Editing a helical minibinder against a response regulator receiver domain

The surface this binder covers is a patch of helices and loops where acidic side chains lie beside oily ones. It belongs to a response regulator receiver domain-containing protein from Chitinophagaceae, and the binder is a 75-residue miniprotein that meets it with two helices. Every structure and binding verdict here comes from computation, not from experiment.

The target sequence: MISKHTILYAEDDIDDVFMVKEAFEKHDHIEVVHAFNGWEALQILNKMHSNDVLPCLLILDINMPVMDGKEALAKVRNNQHLKSIPIVLFSTSNSISDQFFAQQWSVELITKPLNYNDLEGIAREFVSRCNFEINQLKQST

The starting binder: SLLRAIIEALKRIIKIARDSGDRELSDRLMYLLLQVKNYERAGSTDRAEYDRMVREFAELYNEVAERYGEALAQQ

Backbone model:
Amino acid sequence: MISKHTILYAEDDIDDVFMVKEAFEKHDHIEVVHAFNGWEALQILNKMHSNDVLPCLLILDINMPVMDGKEALAKVRNNQHLKSIPIVLFSTSNSISDQFFAQQWSVELITKPLNYNDLEGIAREFVSRCNFEINQLKQST
Amino acid sequence: SLLRAIIEALKRIIKIARDSGDRELSDRLMYLLLQVKNYERAGSTDRAEYDRMVREFAELYNEVAERYGEALAQQ
Repeated sequence: MISKHTILYAEDDIDDVFMVKEAFEKHDHIEVVHAFNGWEALQILNKMHSNDVLPCLLILDINMPVMDGKEALAKVRNNQHLKSIPIVLFSTSNSISDQFFAQQWSVELITKPLNYNDLEGIAREFVSRCNFEINQLKQST
Repeated sequence: SLLRAIIEALKRIIKIARDSGDRELSDRLMYLLLQVKNYERAGSTDRAEYDRMVREFAELYNEVAERYGEALAQQ
């Protein structure tokens, strides 16, 4: 119970933010941190990195104002300090172009809406993609 | 709109049920929220589904009011 992990969720639809955060209420060891768009997500990532921590998962909606999820993904992957963060794209669209983009960057695309009957299904979808060891590798050297 | 008002009310009463430890009720409320949000997002015009969701909301709201009326009145 001492360590907490962070999932960073970039999303402009506050109803979706509410639902994802509620899905994790049972997961005391996980904190869901919200960014309104890709630009805010990058600011949060840089701030976390300055404190020697990274999130165990970055969830990016594709369609967001200011900076969308595709641009944010590219910026994270091109940053040597952030590139190890697991990323999932989370979108209302399952277009061929979005699937192709996800494949090109070796990230998974999860389509909204999630067809789960309960909150645990939503949480399980994202928890399985977390790297809970992400901050421990920095300490081995 | 009525669906937007239902979504906002659901968020509030979900928190009441969660804060009270009523997991079974909070799960039912969350499932309805997901259905209403998906209906709104799709721009659906399915009247039967709309009427069903409104009816279920009224039933669940009354259930929250019966169990947690004081918490509900604080809003």

Each candidate is made from the baseline, the best design so far, and compared with it.

What does R4H do, when R4 on the binder's first helix forms a salt bridge with the target's D15? The candidate comes out behind in the prediction and is dropped. H4 makes no lasting contact with the target, probably because histidine is shorter than arginine and mostly uncharged.

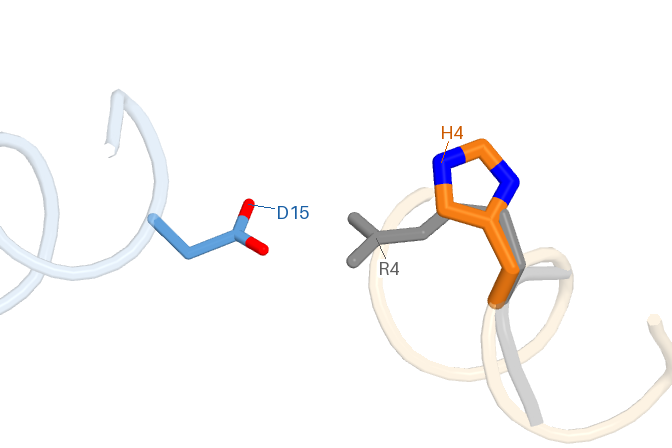
R4H beside the target's D15, with the old side chain in gray, the new one in orange and target residues in blue. Throughout, dashed lines are the polar contacts of just the one model drawn; the discussion ignores those that don't recur across predictions.

How about R41G, on the second helix? R41 pairs with the target's D16 and rests against its T92. The prediction puts this candidate far behind, so arginine stays. No reliable bound arrangement emerges, leaving no new contacts to read. Glycine removes the charged side chain and tends to loosen helices, and either could contribute.

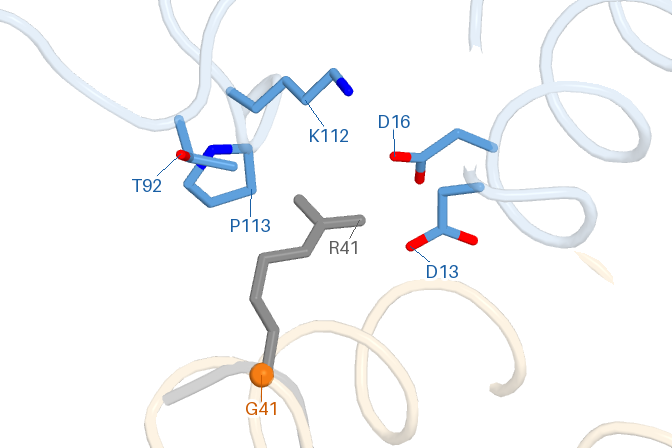
R41G laid onto the baseline's pose, with the target's D13, D16, T92, K112 and P113.

What happens with K15R and L34F together? K15, on the first helix, touches the target's F18 and pairs with its E22, while L34, on the second, touches the target's M19. The pair comes out ahead in the prediction, and both edits enter the baseline. R15 keeps the lysine's contacts, while F34 extends beyond M19 to the target's N115, Y116 and L119. The binder's R18 and R41 also gain salt bridges to the target's E25 and D13, respectively. The ring's wider coverage is a plausible reason, though neither edit is tested alone.

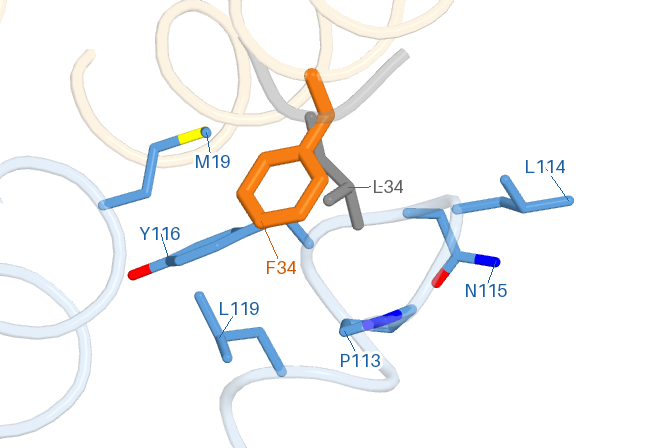
L34F among the target's M19, P113, L114, N115, Y116 and L119.

Where does R18N with F34L lead? R18, on the first helix, forms salt bridges with the target's E22 and E25, and F34 covers the patch around the target's M19 and Y116. This candidate lands far behind in the prediction, and neither edit is kept. Its placement on the target is uncertain. The starting design does dock with L34, which suggests that losing the arginine adds to the damage.

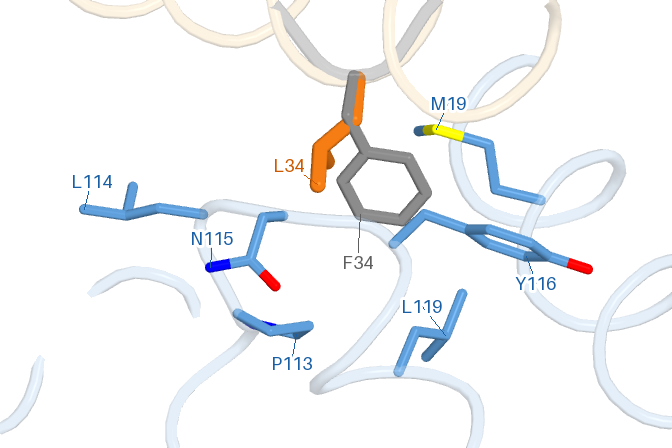
F34L laid onto the baseline's pose, near the target's M19, Y116 and L119.

What about L33F, where the second-helix leucine lies against the target's F18 and M19? In the prediction it comes out ahead, and F33 is carried forward. The new ring touches the target's D15 and F18, and neighboring F34 adds the target's L114, while the binder's M30 and K37 leave M19. An aromatic partner for F18 may give a closer fit.

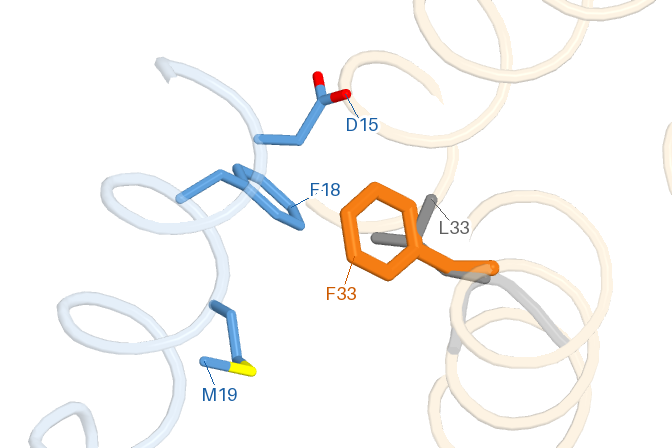
L33F with the target's D15, F18 and M19.

How do F34M and R41H fare? F34 now spans the target's M19, L119 and the stretch from P113 to Y116, and R41 pairs with the target's D13 and D16 while touching its T92. Together they fall far behind in the prediction and are discarded. M34 reaches only the target's M19, N115 and Y116, and H41 has no stable partner. Thinner packing and lost charge pairing could both be responsible.

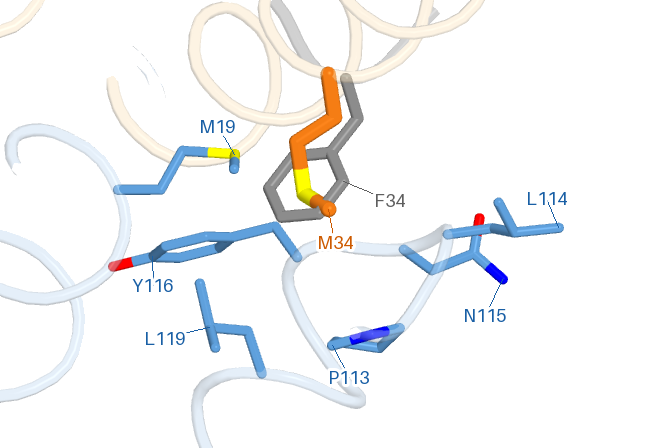
F34M among the target's M19, P113, L114, N115, Y116 and L119.

What follows from D27F, given that D27 on the second helix touches and hydrogen bonds to the target's Y116? The candidate comes out far behind in the prediction, so D27 remains. F27 lies against the target's Y116 and N117, but its ring cannot make the hydrogen bond, a likely cost. Elsewhere, the binder's Y31 loses Y116 and its R41 loses the target's T92.

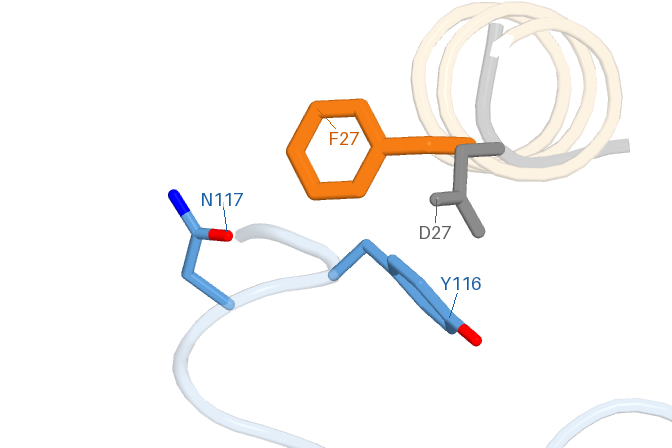
D27F beside the target's Y116 and N117.

And M30W with F34E? M30, on the second helix, touches the target's E22 and Y116, while F34 occupies its patch beside the target's M19. The prediction leaves this pair far behind, and the baseline stands. No trustworthy docked structure results. A charged glutamate probably suits that oily patch poorly, and tryptophan may crowd its neighbors, but the effects cannot be separated.

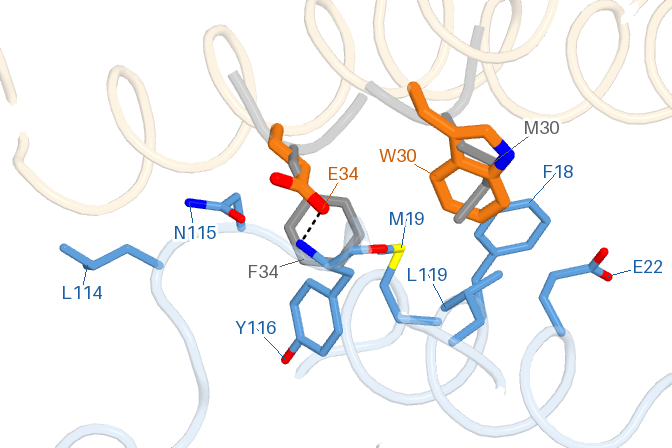
F34E and M30W laid onto the baseline's pose, with target residues including F18, M19, E22 and Y116.

What comes of combining R18D and D27A? R18 pairs with the target's E22 and touches its E25, and D27 hydrogen bonds to the target's Y116. This candidate finishes behind in the prediction and is set aside. The binder shifts: D18 sits near the target's like-charged D118 and hydrogen bonds to the backbone of its L119, A27 touches the target's N117, and the binder's I14 moves from the target's F18 to L119. Reversing a charge beside the glutamates may prompt the move, as may losing the bond to Y116.

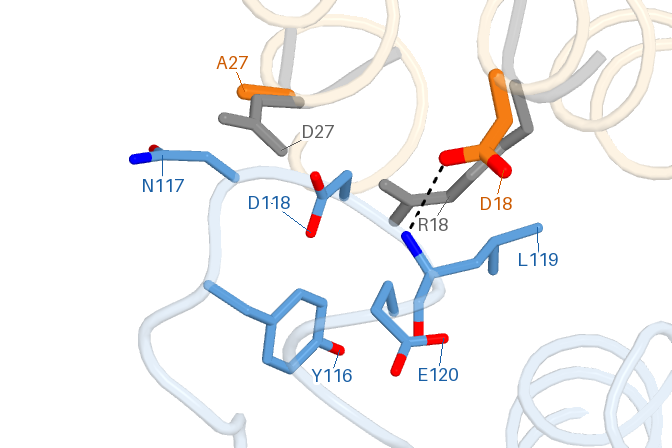
R18D and D27A, with the old binder laid onto the new pose, near the target's Y116, N117, D118, L119 and E120.

What does S26Y do at a second-helix position with no consistent target contact? It comes out ahead in the prediction and joins the baseline. Y26 hydrogen bonds to the target's E22, which the binder's M30 no longer touches. Tyrosine seems to carry a hydroxyl across a gap that serine cannot span.

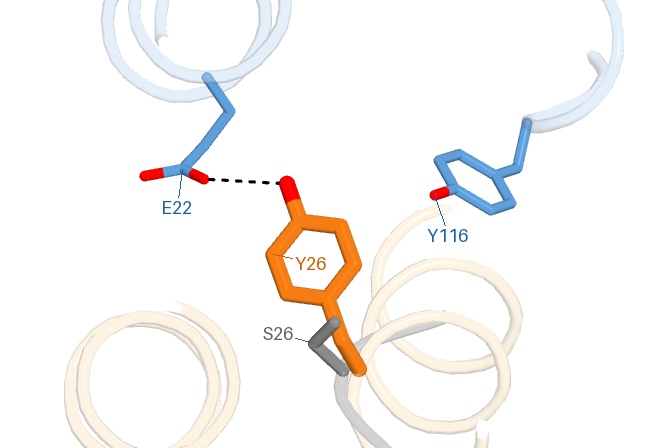
S26Y with the target's E22 and Y116.

How does R15L compare, now that R15 touches only the target's F18? The prediction has it about level, and the baseline keeps arginine. L15 also rests on F18, and the binder's R23 gains a salt bridge with the target's E25. Position 15 appears to offer mainly carbon surface here, which leucine supplies too.

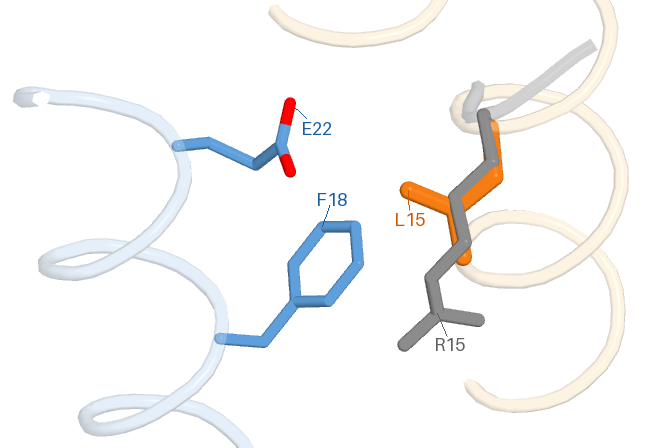
R15L near the target's F18 and E22.

What does D27F do with Y26 in place? D27 still touches and hydrogen bonds to the target's Y116. The edit comes out behind in the prediction and is again dropped. F27 stays against Y116 without the bond. Setbacks on two baselines suggest that the polar interaction is worth more than added bulk.

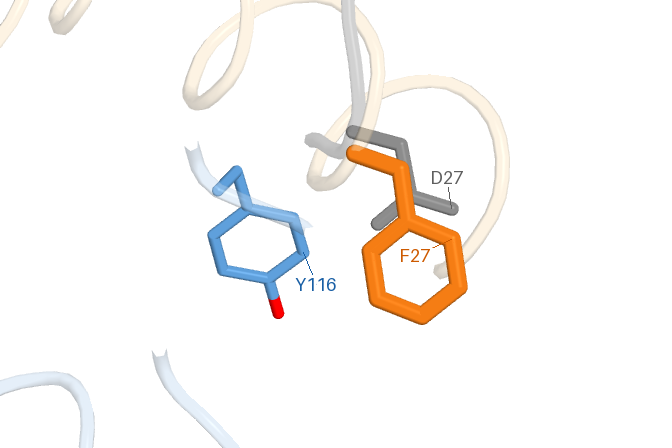
D27F beside the target's Y116.

And R15I, which replaces the same arginine lying against the target's F18? This candidate roughly ties in the prediction, leaving the baseline unchanged. I15 keeps the F18 contact, supporting the idea that charge matters little at this position.

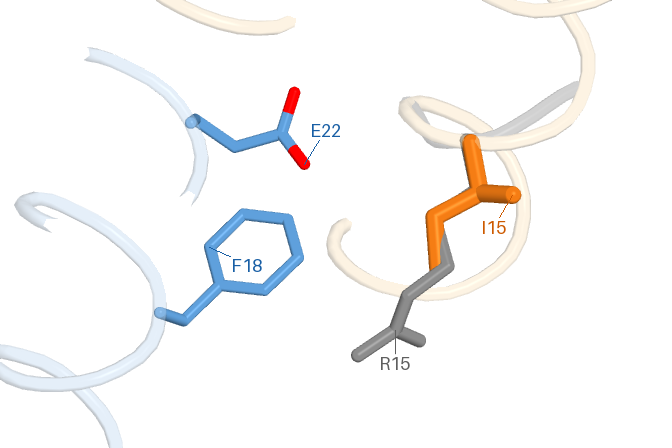
R15I near the target's F18 and E22.

What happens with Y31W and K37E, both on the second helix? Y31 only grazes the target's Y116, while K37 forms salt bridges with the target's D13 and D15. The pair ends up far behind in the prediction and is not kept. W31 touches the target's N115, and E37 places a negative charge beside those aspartates. Repulsion is the likeliest explanation, although the tryptophan's share is unknown.

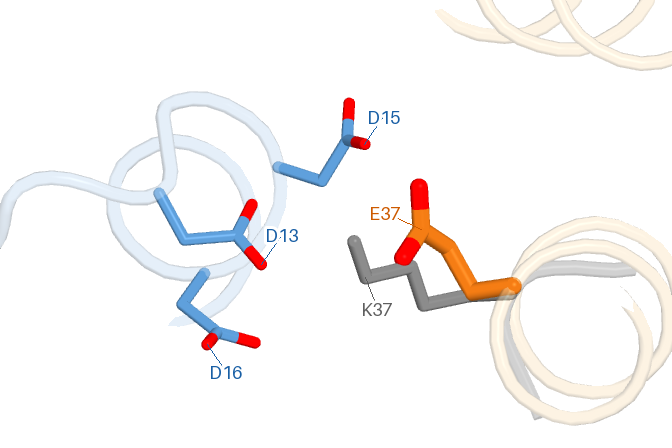
K37E with the target's D13, D15 and D16.

Where do R23M and F34W leave things? R23, on the second helix, sits near the target's similarly charged K26, and F34 still stretches from the target's M19 to its L119. In the prediction the candidate comes out far behind, so both edits go. M23 makes no regular contact, and W34 holds most of the patch but loses L119. The larger ring may fit less well, but these modest contact changes do not explain so large a drop.

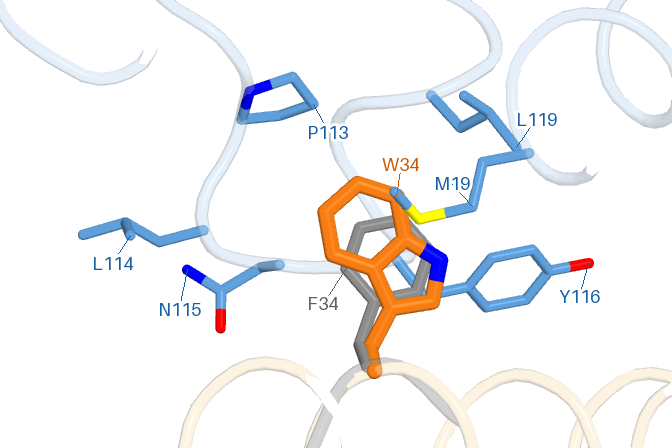
F34W among the target's M19, P113, L114, N115, Y116 and L119.

What about E40D, which shortens a second-helix acid lying near the target's D15? It comes out about even in the prediction, and E40 stays. D40 has no persistent target contact, and the binder's K37 trades the target's D13 and D15 for D16. Any relief from repulsion may be offset by such rearrangements.

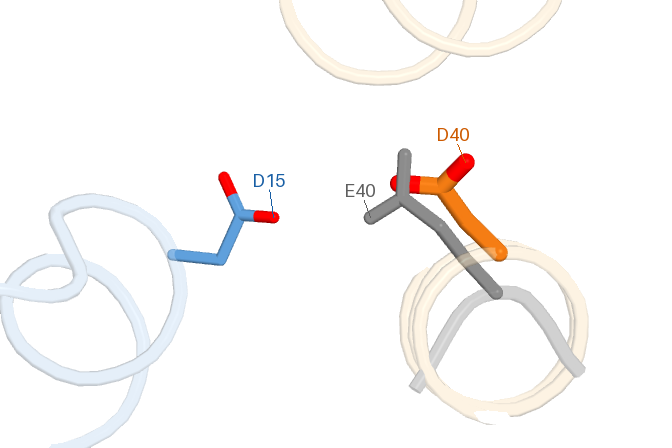
E40D beside the target's D15.

The best design overall carries K15R, S26Y, L33F and L34F. It comes out far ahead of the start in the prediction, with a confidently modelled interface.

Its sequence: SLLRAIIEALKRIIRIARDSGDRELYDRLMYLFFQVKNYERAGSTDRAEYDRMVREFAELYNEVAERYGEALAQQ

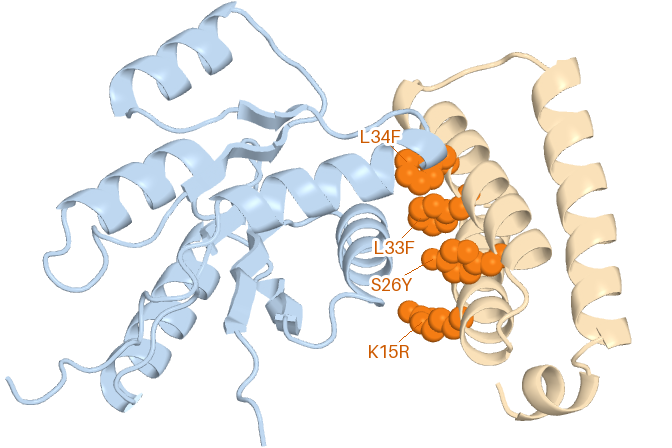
The whole final complex, with the target in pale blue, the binder in pale orange and the side chains that differ from the start as orange spheres.

Against this target, the predictions favor an aromatic center with polar partners around it. They prefer phenylalanine at binder position 33, against the target's F18, and at 34, across its M19, P113 to Y116 and L119. They favor positive side chains facing the target's D13, D15 and D16, supplied by the binder's R4, K11, K37 and R41, with R18 facing the target's E22 and E25. Tyrosine at binder position 26 and aspartate at 27 provide hydrogen bonds to the target's E22 and Y116, respectively, while position 15 accepts arginine, leucine or isoleucine.

The predictions disfavor histidine at binder position 4, glycine at 41 and phenylalanine at 27. Acids at 18 or 37 and departures from phenylalanine at 34 also look worth avoiding, though that evidence comes only from paired edits.